The starting design is a nanobody modelled against an EthD domain-containing protein from Sphingomonas. It lies across a helical stretch of the target, using its framework as well as its three CDR loops.

Target sequence: MIVSVLYPNHDGAKFDASYYKAKHAELAKEIWQPERVELIEGQAPGGGAAPFALIAHFHFASPESMGQAMANPRIGELQADVPNFTDITPTIMVGRAL

Starting nanobody: QVQLQESGGGLVQPGGSLRLSCAASGRITGDDIHSWFRQAPGKEREFVAVAIGGGVIIFYADSVQGRFTVSRDDAKNTVYLQMNSLKPEDTAVYYCAISNLLFPNRQGHYWGQGTQVTVSA

Co-folded model of the target and the binder:
């Protein structure tokens, strides 16, 4: 099971990818204990602004581990950290690997 | 702010059924992640079920798979846990939880106060 956190880009958006990688993603690993994390900094193939500033994929070993992560009482710490790296409101998707 | 209230717990014999309700107040939408957990005396809180995408994606703990069913009533802003074939091992306080990871202007993780389920002869 995969939880994907997407940060849609817009004019004037602020996103600190170094902070995300060094601090926010590490906090997320601590709280959610995913099996694997992928961080993708957005790039437009034509050289313009990418549609997403960053995409993070959090891989969970089972539906049970994902359910526990989503219900973790410490999830408020993740939400409170968001202003430290971005003013973008994330979009979140839950999916399955095919 | 979201407030959650569980109801429908009680005493039931083994093999019996109960339906728990989780009524929500405040700003709840169908895209929130709804979870059920339980805690038996002296044990850690245990995952029971999670419903995502308004109930399109549902996962159950192995211990309740095939016996418990999650459902929802959007008109009543309420989520249900139907518990069938109850066993003494299902005795616990059951908690409803809501995570707002899917919606931008909501923060936090909300729990109800719990409802006691007791399965004994």
């Amino acid at each position: 099971m995969i939880v994907s956190v997407l940060y849609p880009n817009h004019d004037g958006a602020k996103f600190d990818a170094s902070y995300y990688k060094a601090k926010h993603a590490e906090l997320a690993k601590e709280i959610w204990q995913p099996e694997r994390v992928e961080l993708i900094e957005g790039q437009a193939p034509g050289g313009g602004a990418a549609p997403f500033a960053l995409i993070a994929h959090f891989h969970f070993a089972s539906p049970e581990s994902m359910g526990q992560a989503m219900a973790n009482p410490r999830i408020g710490e993740l939400q409170a950290d968001v202003p430290n790296f971005t003013d973008i409101t994330p979009t979140i998707m839950v999916g399955r690997a095919l | 702010q979201v407030q959650l209230q569980e109801s429908g717990g009680g005493l039931v014999q083994p093999g019996g059924s109960l339906r728990l309700s989780c009524a929500a107040s405040g700003r709840i939408t169908g895209d929130d992640i709804h979870s059920w957990f339980r805690q038996a005396p002296g044990k850690e809180r245990e995952f029971v079920a999670v419903a995502i995408g308004g109930g399109v994606i549902i996962f159950y703990a192995d211990s309740v798979q095939g016996r418990f069913t999650v459902s929802r009533d959007d008109a009543k802003n309420t989520v249900y846990l139907q518990m069938n074939s109850l066993k003494p091992e299902d005795t616990a306080v059951y908690y409803c939880a809501i995570s707002n990871l899917l919606f931008p202007n909501r923060q936090g993780h909300y729990w109800g106060q719990g409802t006691q389920v007791t399965v004994s002869a």

Numbering runs sequentially along each chain and follows no antibody scheme. Every structure and outcome here comes from prediction, and none has been measured.

The binder's framework residues Phe37 and Phe47 rest on the target helix carrying Gly67, Gln68 and Ala71. In CDR1, Ile33 meets target Met70, while in CDR2, Phe59 covers target Met1, Pro63 and Met66. CDR3 hydrogen bonds to the target backbone at Met70 and Ala71, and reaches Gln79 on the next helix. This is the initial working design, and an edit carries forward only if it improves the prediction.

P104A is predicted to be neutral. Pro104 in CDR3 only grazes target Thr89, so there may be little to lose, though the alanine variant cannot be placed reliably. Proline stays.

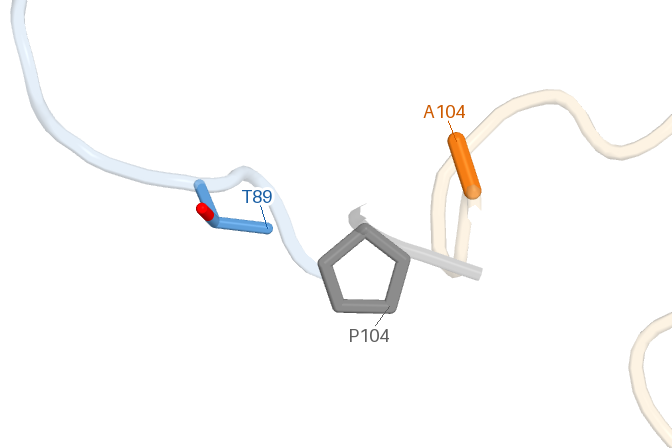
P104A near target Thr89, with the old side chain in gray, the new one in orange and the target in blue. Here and below, any dashes link polar atoms that lie close in one sampled model; the text follows the consensus of the predictions, so the two can differ.

S99G gives a poorer predicted binder. Ser99 in CDR3 hydrogen bonds to the backbone of target Met70. Glycine removes the hydroxyl and makes the loop more flexible. Either could matter, and the variant's pose is too uncertain to separate them.

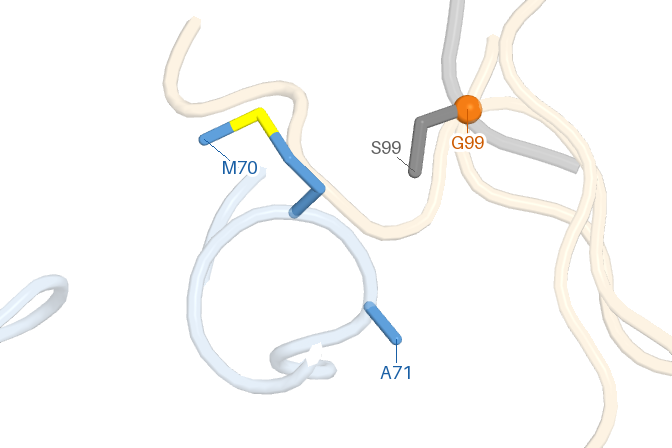
S99G beside target Met70 and Ala71.

With I52R, predicted affinity falls. Ile52 in CDR2 lies against Val94 on a target strand. The arginine has no dependable placement, but a long, charged side chain is plausibly a poor partner for this nonpolar patch.

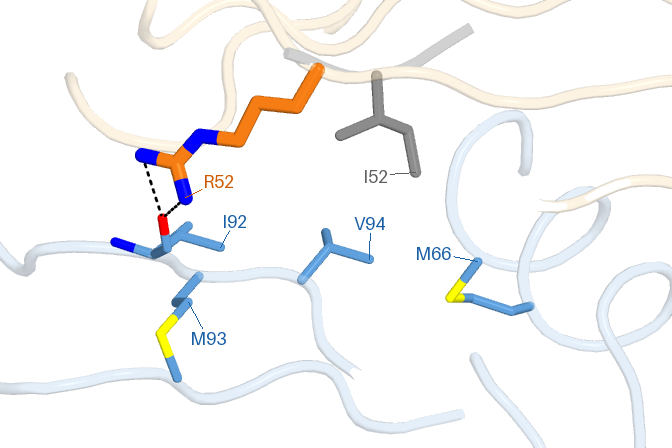
I52R with target Met66, Ile92, Met93 and Val94.

S35G+S99L is inferior by the score. Ser35 in CDR1 sits just within reach of target Ala71, and leucine cannot reproduce the side-chain hydrogen bond of binder Ser99. With two edits and no trustworthy pose, neither can be singled out.

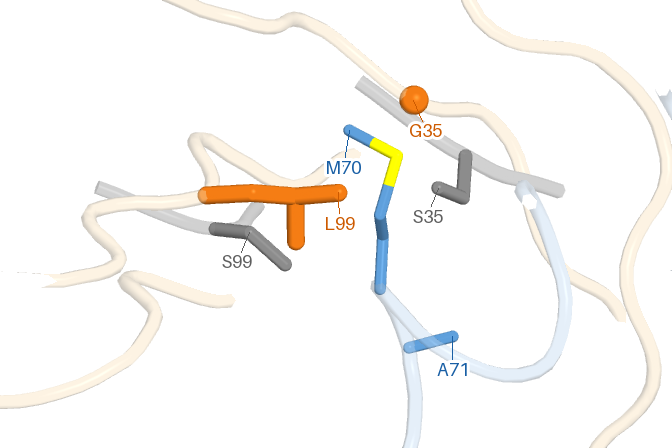
S35G+S99L next to target Met70 and Ala71.

S99A+N100Y leaves predicted affinity about level and is not kept. Ala99 gives up the bond to target Met70 and only brushes Ile75 and Gln79. Meanwhile Tyr100 forms a backbone hydrogen bond to target Gln79, which Asn100 hardly reached, and binder Ser35 settles against target Ala71. The Ser99 bond therefore seems replaceable, at least when other contacts appear.

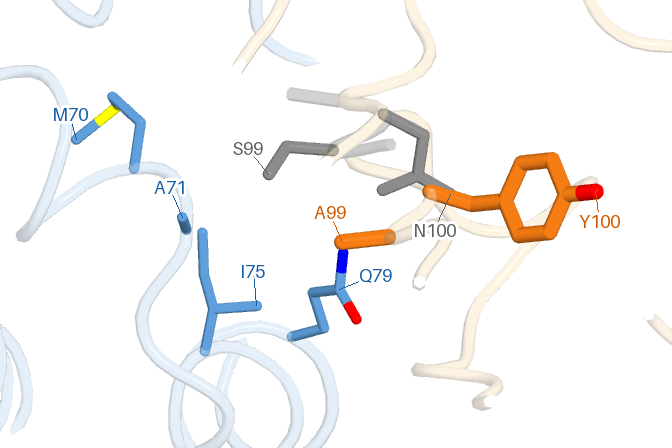
S99A+N100Y among target Met70, Ala71, Ile75 and Gln79.

Q107V makes no real difference by the score. Gln107 in CDR3 has only a glancing contact with target Gln79, and valine finds no consistent partner, which suggests a peripheral position.

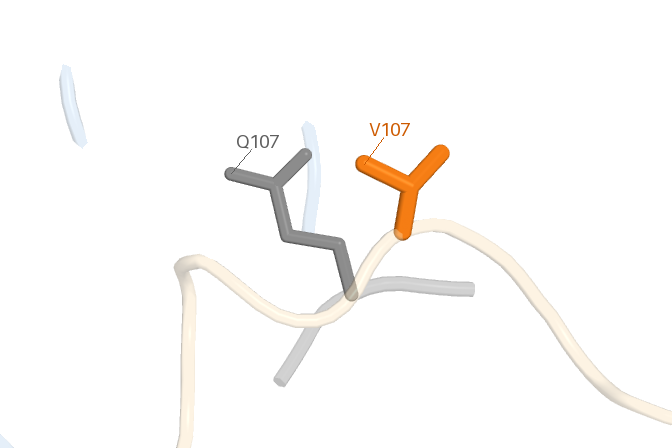
Q107V, with no target residue near enough to draw.

For G108A, predicted affinity is essentially unchanged. The binder's backbone hydrogen bond to target Gln79 survives, and the new methyl group rests against the same residue. There appears to be room for it but no clear reward, so Gly108 remains.

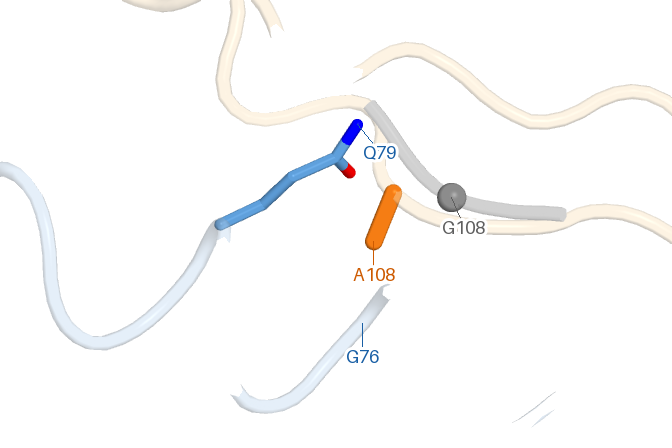
G108A by target Gly76 and Gln79.

F59N+L101I is predicted to be deleterious. Both edits alter hydrophobic contacts: Phe59 spans target Met1, Pro63 and Met66, and Leu101 sits among target Trp32, Ile75 and Ile92. Trading a ring for a small polar amide could well be costly, but isoleucine's different branching may also count, and no reliable pose settles the question.

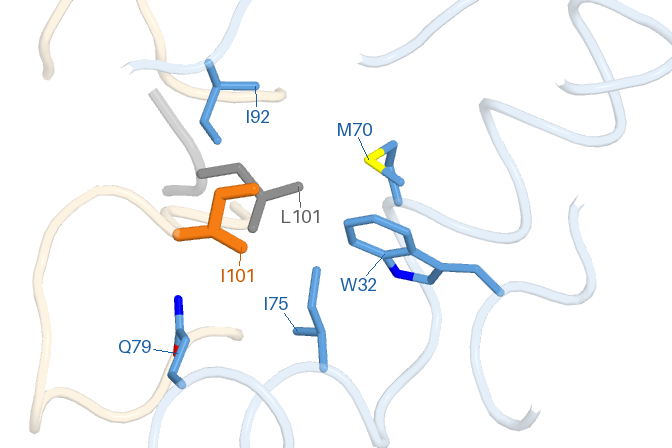
L101I with target Trp32, Met70, Ile75, Gln79 and Ile92.

With S99Q+L102D, predicted affinity rises, and this becomes the working design. Where serine bonded to target Met70, the longer Gln99 bonds to the backbone of Ala71 and Asn72. An amide suits the end of a helix, where backbone groups often lack partners. Asp102 has no stable contact, whereas Leu102 lay against target Ile92.

The binder also shifts. Its Leu101 leaves target Ile75 and Ile92, Gly108 loses its bond to target Gln79, and Phe103 moves against that glutamine. Gln99 is a tempting explanation for the gain, but neither edit is tested alone.

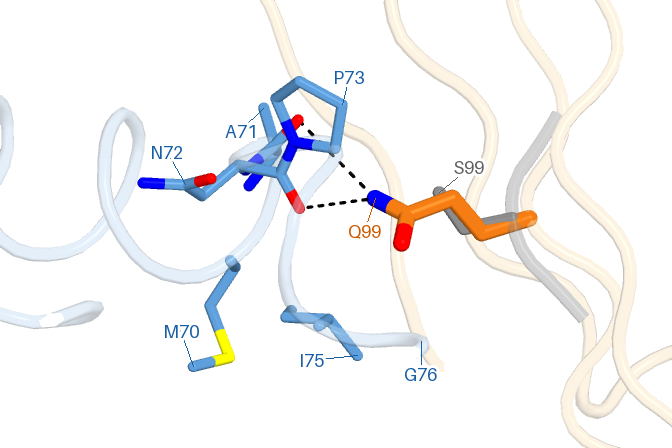
S99Q alongside target Met70, Ala71, Asn72 and Pro73.

F59Y+H109L is a far poorer predicted binder. In the working design, Phe59 is surrounded by target Met1, Pro63, Met66, Gly67 and Val94, and His109 leans on target Pro73. Tyrosine's hydroxyl may be hard to accommodate in such nonpolar surroundings, although the variant cannot be placed with confidence and leucine may share the blame.

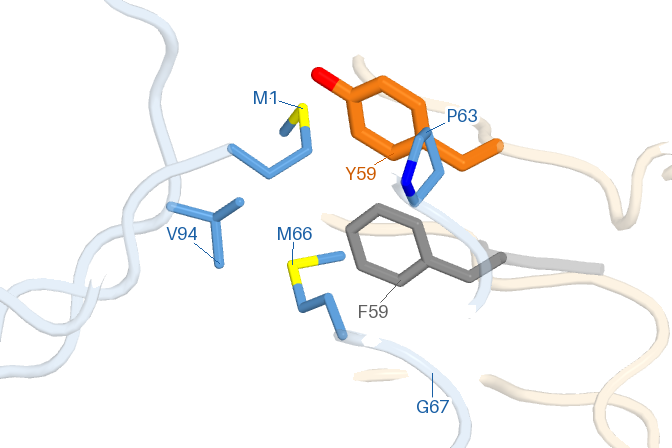
F59Y amid target Met1, Pro63, Met66, Gly67 and Val94.

F103W+H109I is superior by the score, and both edits carry forward. Phe103 contacted target Gln79 and Val82, while the larger tryptophan covers Val82 and Pro83. Ile109 keeps histidine's contact with target Pro73, now through a wholly nonpolar side chain. Either edit could be improving the hydrophobic fit.

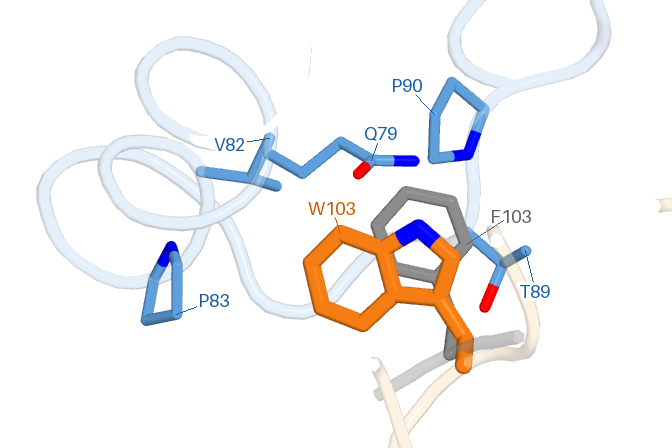
F103W near target Gln79, Val82, Pro83, Thr89 and Pro90.

With S35M, predicted affinity decreases sharply. The small Ser35 already skims target Ala71, so methionine may crowd the helix where binder Gln99 makes its bonds. That is an inference from the old structure, since the new pose is uncertain.

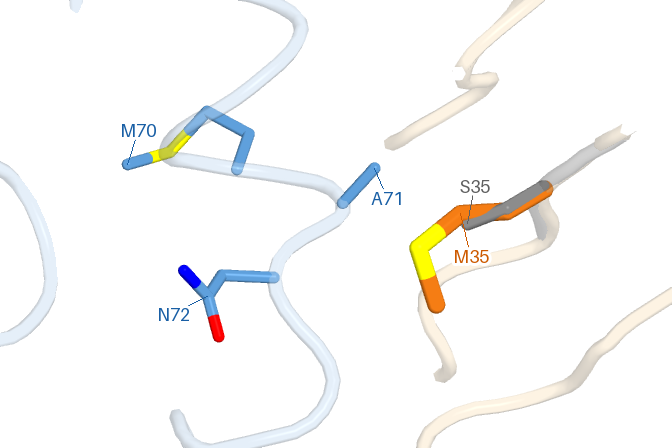
S35M facing target Met70, Ala71 and Asn72.

I33K+F59W is predicted to be strongly deleterious. Lysine puts a charge where Ile33 met target Met70, and tryptophan enlarges a ring already fitted against target Met1, Pro63, Met66 and Gly67. Charge and bulk are both plausible causes, with no dependable model to distinguish them.

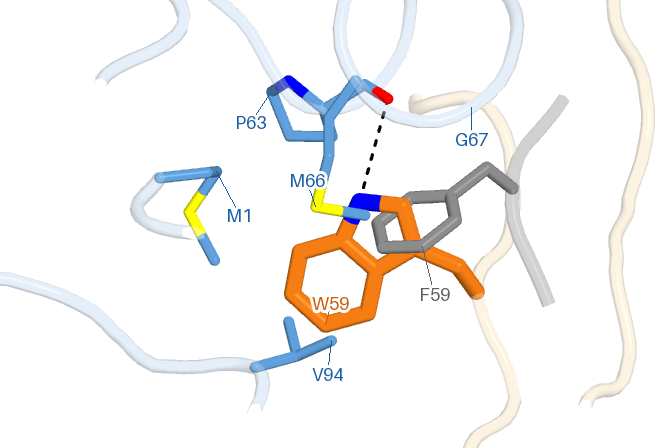
F59W with target Met1, Pro63, Met66, Gly67 and Val94.

V50L+F59V comes out far inferior by the score. Val50 in CDR2 lies on target Gly67, Met70 and Ala71, where leucine may be too long, while valine at binder position 59 probably cannot cover what the ring did. The pose is again unresolved. Four different replacements of Phe59 have now accompanied a loss, though always with a second edit.

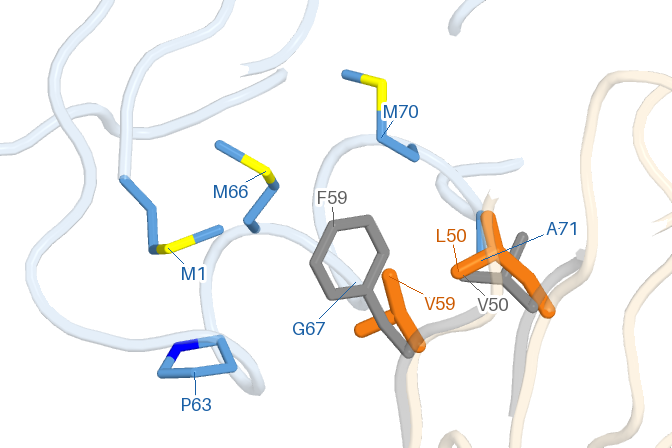
V50L+F59V by target Met1, Pro63, Met66, Gly67, Met70 and Ala71.

R106V+I109P yields a poorer predicted binder. Val106 sits against target Gln79, which arginine only grazed, Pro109 retains target Pro73, and binder Ile52 picks up target Met70. However, binder Gln99 loses its bond to the backbone of target Ala71. Proline may be reshaping CDR3 enough to outweigh the added packing, but its effect is not isolated.

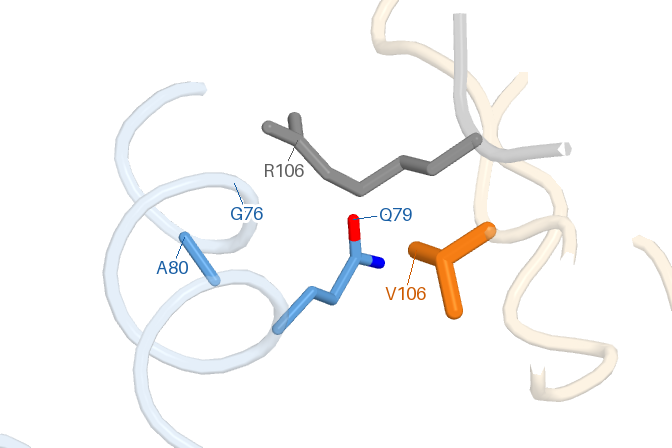
R106V beside target Gly76, Gln79 and Ala80.

R106K is neutral by the score and is set aside. Lysine keeps the positive charge but makes no lasting contact, where arginine was already marginal at target Gln79. Binder Ile52 and Gln99 gain contacts with target Met70 and Pro73, respectively, without evident benefit.

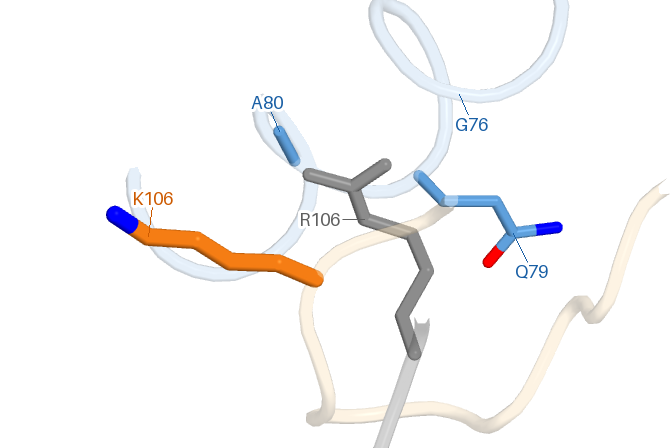
R106K beside target Gly76, Gln79 and Ala80.

R106P increases predicted affinity and joins the working design. The proline ring rests on target Gln79, and the backbone of binder Asn100 now hydrogen bonds to that residue. Binder Ile52 and Phe59 gain target Met70 and Val94, respectively, while Trp103 lets go of target Pro83.

Lysine also brought the Met70 contact, so that is unlikely to be the explanation. Valine also reached Gln79, although its partner edit clouds the comparison. Proline may help by stiffening CDR3 in a shape that presents the Asn100 backbone.

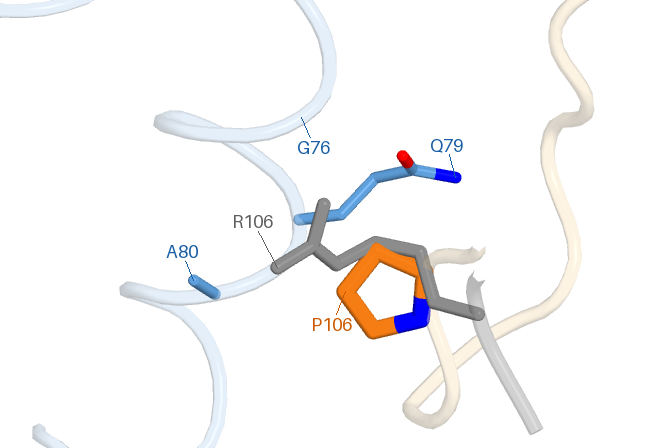
R106P beside target Gly76, Gln79 and Ala80.

G53W is predicted to be beneficial and is kept. Gly53 in CDR2 had no consistent contact, whereas tryptophan reaches target Val94 as binder Phe59 relinquishes it. The broad indole probably covers this nonpolar part of the strand more fully.

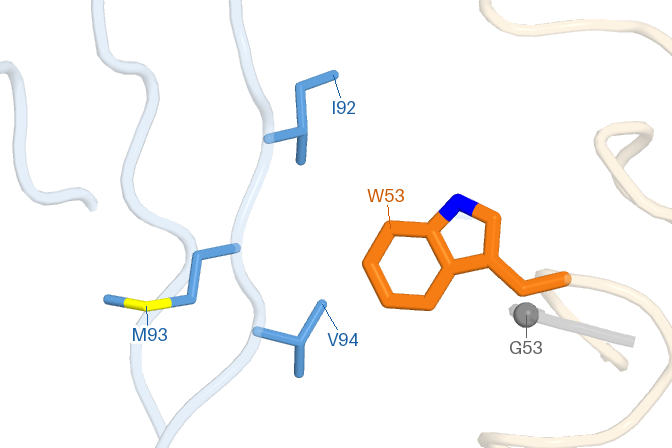
G53W next to target Ile92, Met93 and Val94.

With I33A+N105R, predicted affinity holds about steady, so the working design stands. By now Ile33 only brushes target Met70 and Ile75, and alanine still grazes Met70. Neither residue at binder position 105 engages the target steadily. New contacts from binder Trp53 to target Met93 and binder Gln99 to target Ile75 bring no clear gain.

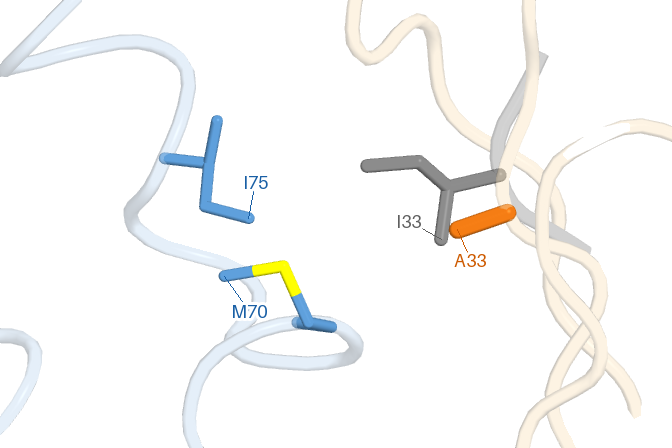
I33A near target Met70 and Ile75.

The best design overall is G53W+S99Q+L102D+F103W+R106P+H109I. It is a far better predicted binder than the start, and its interface is modelled with confidence.

Final sequence: QVQLQESGGGLVQPGGSLRLSCAASGRITGDDIHSWFRQAPGKEREFVAVAIWGGVIIFYADSVQGRFTVSRDDAKNTVYLQMNSLKPEDTAVYYCAIQNLDWPNPQGIYWGQGTQVTVSA

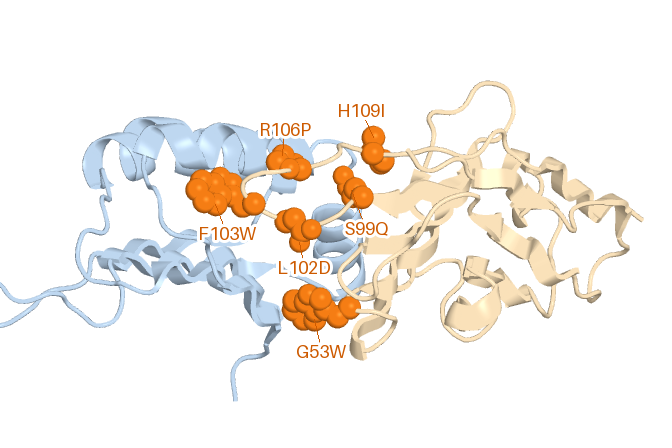
The whole final complex, with the target in pale blue, the binder in pale orange and the side chains that differ from the start as orange spheres.

Against this target, the predictions favor a close nonpolar fit along the helix from Pro63 to Ala71, supplied by binder Phe37, Phe47, Val50, Ile52 and Phe59. Around that core they favor hydrophobic cover for three patches: binder Trp53 and Ile57 on target Val94, binder Ile109 and Trp111 on target Pro73, and binder Trp103 on target Val82 and Pro90.

In CDR3, the preferred arrangement has a glutamine at 99 bonding to the backbone of target Ala71 and Asn72. It also has a proline at 106 against target Gln79, which in turn bonds to the backbone of binder Asn100. Binder positions 104, 105, 107 and 108 tolerate the edits tried, as does alanine at 33 in the later pose.

The predictions argue against arginine at binder position 52, methionine at 35 and glycine at 99. On the weaker evidence of paired edits, they also discourage replacing Phe59, enlarging Val50, or placing lysine at 33 or proline at 109. Added contacts often bring no predicted gain, so each is best weighed against what the rest of the interface gives up.